Q: The target is a bacterial DUF5615 domain-containing protein.

Target sequence: MKFWIDAQLPPLLAEWLFAQFNVEAFSLRALGLHDAADAVIFQAAQQQGVVLISKDSDFVELLSRYGPPPQLIWVTCGNVTNRQLQTVFDKTFAESLELLSAGQAMVEIG

Starting minibinder: SKRRRRKIRKARRKFKKKYKKVKKEVKSKKDKRILRAIRRRFNRKVKLLKRVKIGEPFVRVMPPALFEIKSPALLGLLRLDLKLSQEVNDN

Predicted starting complex, target first:
Amino acid sequence: MKFWIDAQLPPLLAEWLFAQFNVEAFSLRALGLHDAADAVIFQAAQQQGVVLISKDSDFVELLSRYGPPPQLIWVTCGNVTNRQLQTVFDKTFAESLELLSAGQAMVEIG
Amino acid sequence: SKRRRRKIRKARRKFKKKYKKVKKEVKSKKDKRILRAIRRRFNRKVKLLKRVKIGEPFVRVMPPALFEIKSPALLGLLRLDLKLSQEVNDN
């Protein structure tokens, strides 16, 4: 299971997720997609069958319109520091992985 | 928080108004099922947000019925559900 992290989230989240959960994660900046339109990112993620991690409800709308793949983690916990975000993921990411592995198309972390 | 509950109350009124309008436009069995799923998801989110303390993280899923929505009216209604999550947590 591979994760792509939207530019609105800290790029260090990718390294942190690997360290804490042993998952393969890349920032959109590292993939050269950070300036692409949401539809382009969605299509690329669809082709690769990855899980997008994003705060942007536009990806929820795209997923609602076209269905999976890709899968989505939608982050709605608001304006938080990097440390606060890590604390949220520390409490929620394991459950999110279980749900995604069971076939859920989208998980909201709030 | 009184601010959070005021935002929820405002969002419920807006959703109810749009729901009534969209209900008149929905014709197919599939779209009626999607309409009910959107209403159920919104109502469950309201209950969750009334109970969740600030700083307590939660995990939610989207029901399978809410994928491959073709109707712009139904997408517009879903958008109000998505907006509630972002508006309430924005402070």

A: The structures and effects on binding discussed here are predictions, presumably reasonable but not measured.

Q: The binder's Leu82, in its third helix, rests against target Ser57, Val60 and Trp74. What does arginine in its place do?

A: It scores level with the starting design, which remains the running best. Arginine keeps those neighbours and adds a salt bridge to target Glu61, but losses elsewhere, including binder Gln86's hydrogen bond, may offset that.

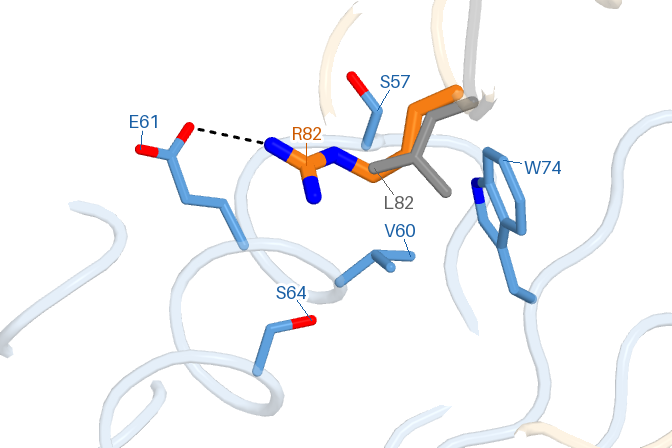
Arginine (orange) in place of binder Leu82 (gray), with target Ser57, Val60, Glu61 and Trp74 in blue. These views use one predicted model apiece and draw its polar contacts as dashes; the discussion ignores those that don't recur across predictions.

Q: On the binder's strand, Phe58 lies against target Glu108 and Gly110 and pairs backbones with Gly110. How does tyrosine fare there?

A: It outperforms the start in silico and becomes the running best. Tyrosine preserves those contacts and adds a hydrogen bond to Glu108. Its hydroxyl probably explains the gain, which comes even though binder Arg60 loses its salt bridge to that glutamate.

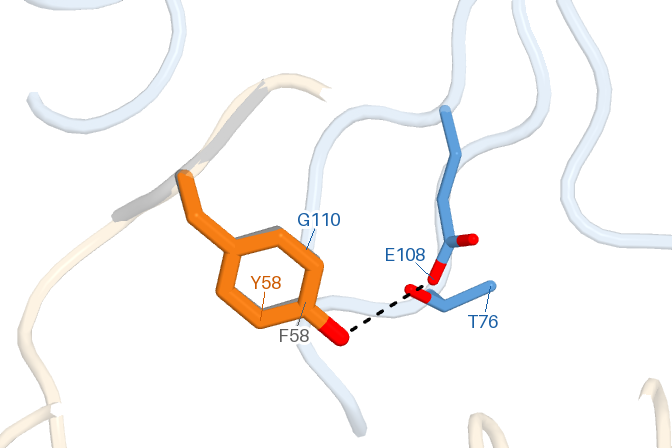
Tyrosine in place of binder Phe58, with target Thr76, Glu108 and Gly110.

Q: What about alanine in place of Pro57, the loop residue touching target Val88, Lys91 and Thr92?

A: That candidate scores below the running best, so proline stays. Alanine reaches only Lys91, suggesting that proline's ring covers this target helix better. Its rigidity may also steady the entry to the binder's strand.

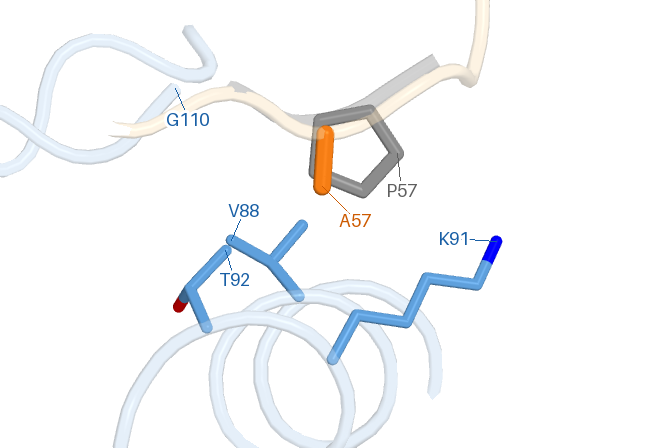
Alanine in place of binder Pro57, with target Val88, Lys91 and Thr92.

Q: Binder Glu68, in a loop, shares a backbone hydrogen bond with target Ser64. What if it becomes glycine?

A: The result is a tie, and glutamate is retained. Glycine makes the same bond, so the side chain seems to contribute little.

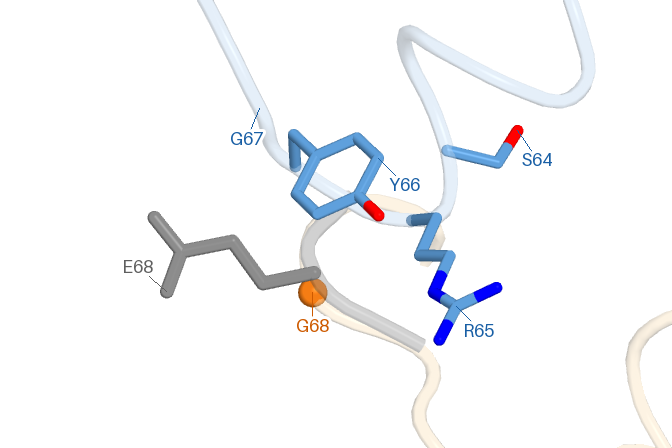
Glycine in place of binder Glu68, with target Ser64 and Arg65.

Q: The binder's Arg60 now holds target Glu108 only backbone to backbone. How does leucine do at this strand position?

A: It scores above the running best and is carried forward. The backbone bond is unchanged, so the contacts don't explain the gain. Possibly an uncharged residue suits this crowded run of positive charges in the binder better than an arginine with no salt bridge to the target.

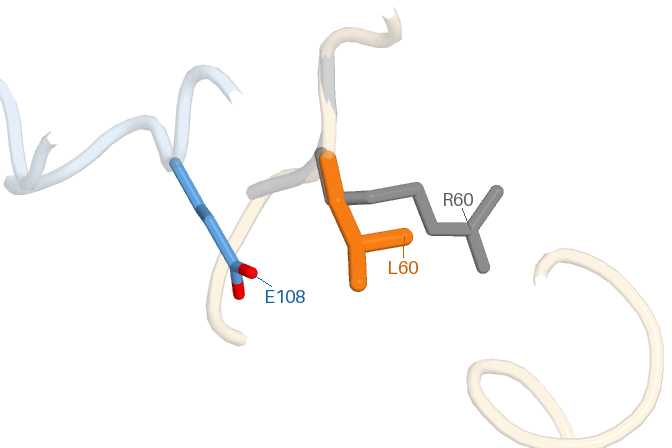
Leucine in place of binder Arg60, with target Glu108.

Q: And phenylalanine in place of Glu56, a loop residue that just grazes target Gly110?

A: It underperforms in silico and is dropped. The ring finds no lasting partner, while binder Leu66, Phe67 and Leu75 lose contacts and new backbone bonds appear elsewhere. An exposed hydrophobic group may be the cost.

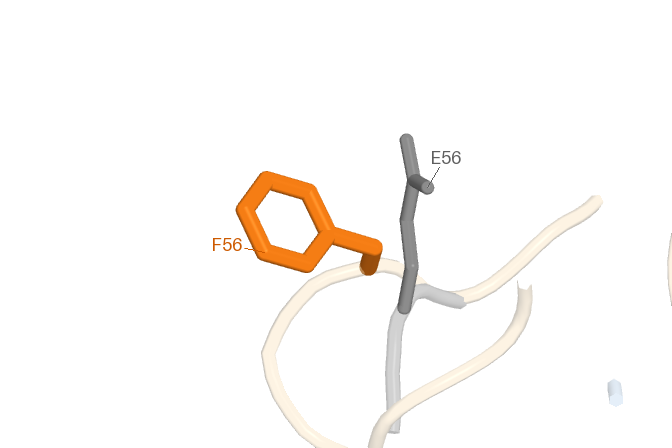
Phenylalanine in place of binder Glu56.

Q: Binder Tyr58 packs against and hydrogen-bonds to target Glu108 and Gly110. What happens with lysine there?

A: The candidate scores far below the running best, and tyrosine stays. At this position only the backbone bond to Gly110 survives, and binder Asn89 loses a hydrogen bond to target Thr76. A positive charge near Glu108 apparently cannot replace the ring and its hydroxyl.

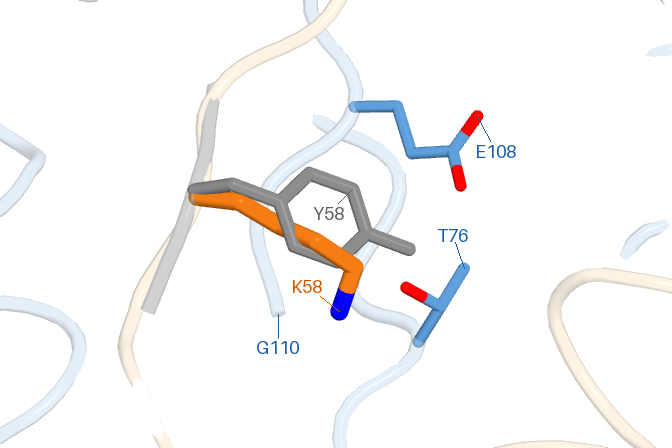
Lysine in place of binder Tyr58, with target Thr76, Glu108 and Gly110.

Q: And glutamine in place of that same Tyr58?

A: It also underperforms by a wide margin in silico and is discarded. Again only the backbone bond remains, and binder Asn89 and Leu75 lose contacts. Glutamine can donate hydrogen bonds, but this site seems to need a broad, rigid ring.

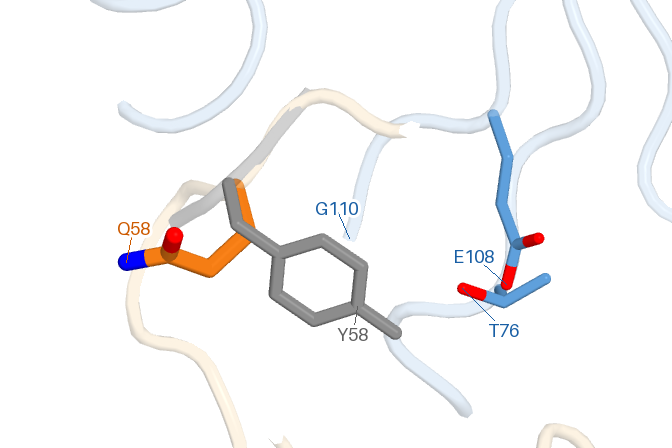
Glutamine in place of binder Tyr58, with target Thr76, Glu108 and Gly110.

Q: Binder Leu60 pairs backbones with target Glu108. What does tyrosine do in its place?

A: It scores about the same, so leucine remains. Tyrosine makes just that backbone bond too, which suggests that removing arginine matters more here than leucine's particular shape.

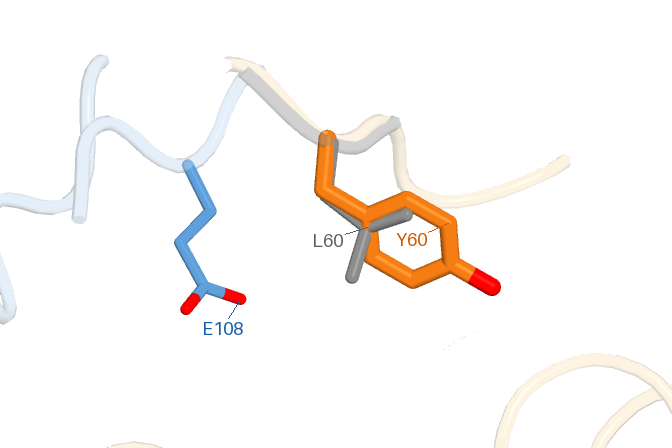
Tyrosine in place of binder Leu60, with target Glu108.

Q: How about valine in place of Leu75, which leans on target Arg65 from the third helix?

A: There is no clear change, and the edit is left out. The shorter valine loses Arg65 and only brushes target Glu61, so the Arg65 contact looks dispensable.

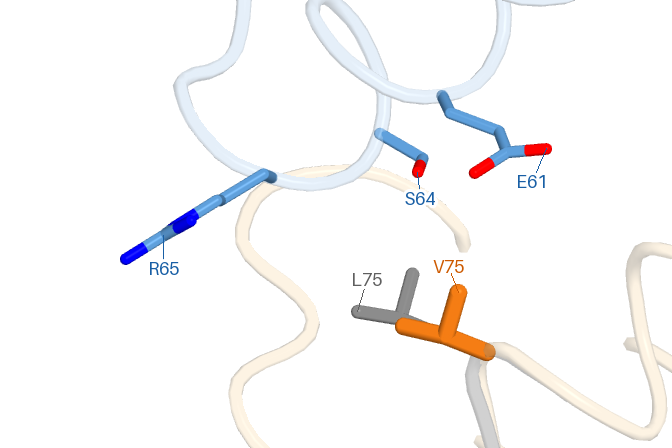
Valine in place of binder Leu75, with target Glu61, Ser64 and Arg65.

Q: The binder's loop residue Phe67 nestles among target Leu63, Pro68, Ala105 and Met106. What if it becomes arginine?

A: This candidate matches the running best without replacing it. Of those contacts arginine keeps only Pro68, but it hydrogen-bonds to the backbone of target Gly103. That bond, with new contacts from binder Met62 and Ile69, may compensate for the lost packing.

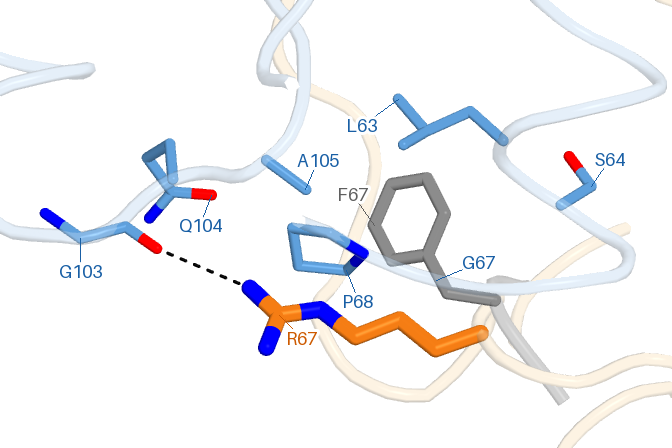
Arginine in place of binder Phe67, with target Leu63, Pro68, Gly103 and Ala105.

Q: Near the binder's C-terminus, Asp90 skims target Gly78 and Asn79. How does tyrosine compare?

A: It comes out even, and aspartate stays. The ring settles against both residues, but extra contact at a probably mobile chain end seems to be worth little.

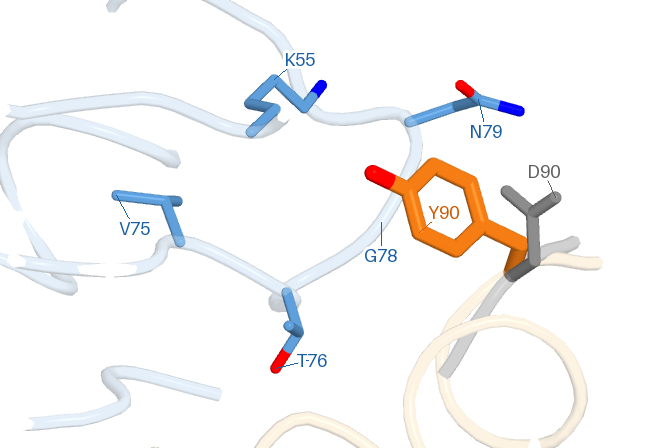
Tyrosine in place of binder Asp90, with target Gly78 and Asn79.

Q: What about phenylalanine back in place of Tyr58, whose side chain hydrogen-bonds to target Glu108?

A: The reversal scores below the running best and is not kept. Ring packing and the backbone bond to target Gly110 persist, but the bond to Glu108 goes. Although other contacts shift too, the variants together suggest that the ring matters greatly and the hydroxyl adds to it.

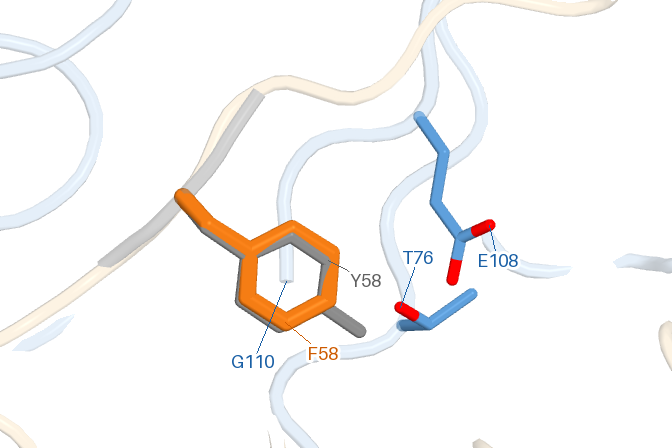
Phenylalanine in place of binder Tyr58, with target Thr76, Glu108 and Gly110.

Q: And asparagine in place of Ser1, at the binder's N-terminus, with no stable target contact?

A: The score hardly moves, so serine stays. Asparagine doesn't engage the target either, which is presumably why.

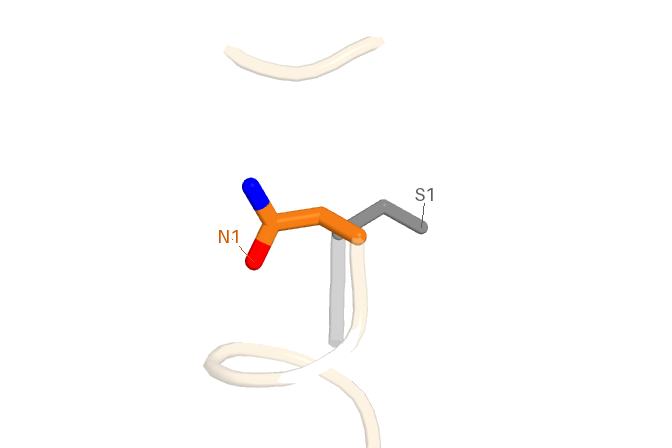
Asparagine in place of binder Ser1.

Q: Arg41, in the binder's second helix, forms a salt bridge with target Glu108. What does phenylalanine do there?

A: It outperforms the running best in silico and takes over. The ring has no steady contact with the target. Binder Met62 gains a backbone bond to target Met106, but that also appears in candidates that don't improve, so the contacts leave the gain unexplained. Perhaps the arginine is redundant, since binder Lys45 also pairs with Glu108.

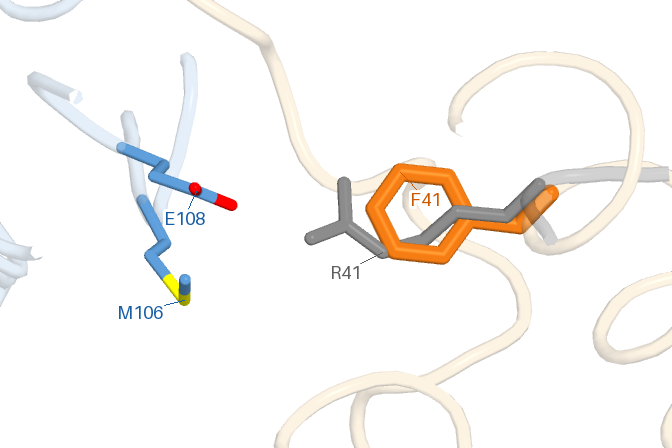
Phenylalanine in place of binder Arg41, with target Met106 and Glu108.

Q: How does leucine fare in place of Phe67, against target Leu63, Pro68, Ala105 and Met106?

A: It scores on a par with the running best, and phenylalanine is retained. Leucine holds all but Met106, so this largely nonpolar patch appears not to require an aromatic ring.

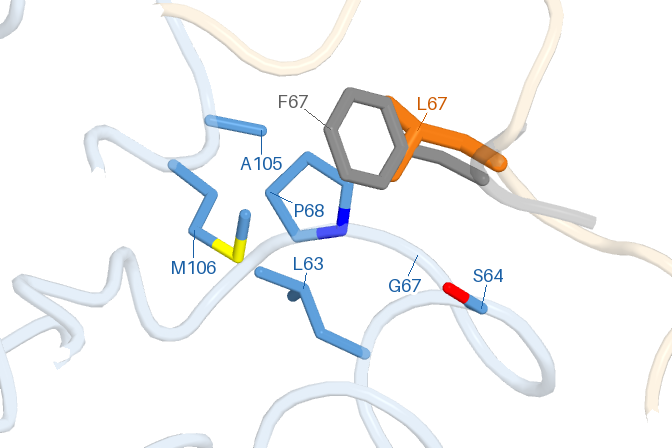
Leucine in place of binder Phe67, with target Leu63, Pro68, Ala105 and Met106.

Q: What about lysine in place of Glu56, with its glancing contact to target Gly110?

A: It makes no real difference and is not adopted. Lysine finds no stable partner. Either charge seems acceptable in this loop, whereas phenylalanine scores below glutamate.

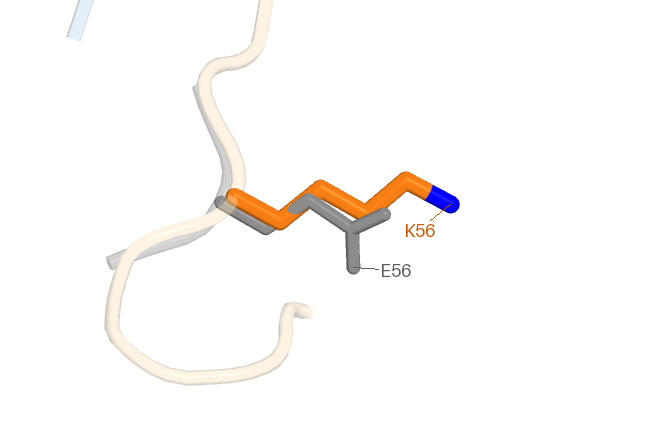
Lysine in place of binder Glu56.

Q: Which design is best overall?

A: The one with phenylalanine in place of Arg41, tyrosine in place of Phe58 and leucine in place of Arg60. It scores far above the start, and its interface is predicted with confidence.

Final sequence: SKRRRRKIRKARRKFKKKYKKVKKEVKSKKDKRILRAIRRFFNRKVKLLKRVKIGEPYVLVMPPALFEIKSPALLGLLRLDLKLSQEVNDN

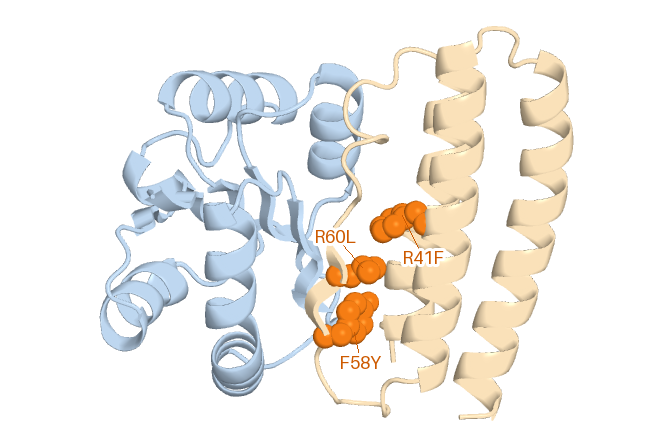
The final complex, with the target pale blue, the binder pale orange and the side chains that differ from the start as orange spheres.

Q: What does this target want from a binder?

A: The predictions favor a binder strand and adjoining loop whose backbone pairs with target Met106, Glu108 and Gly110. Tyrosine is the preferred residue at binder position 58, offering both a ring for packing and a hydroxyl for Glu108. Beside it, binder Pro57, Val59 and Val61 lay compact nonpolar side chains along the target's helical surface. Uncharged residues are favored over arginine at binder positions 41 and 60, for uncertain reasons.

The binder's following loop holds target Ser64 through backbone bonds, and tolerates leucine or arginine at position 67 and glycine at 68. In the third helix, binder Leu82, Ser85 and Gln86 cover target Trp74, with arginine also acceptable at 82. Binder Lys45, Arg79 and Asn89 supply polar partners for target Glu108, Glu61 and Thr76 respectively, though no edit tests them.

The predictions argue against losing the ring at binder position 58, trimming Pro57 to alanine or putting phenylalanine at 56. They also give no automatic reward for an added salt bridge or more packing at the edge of the interface.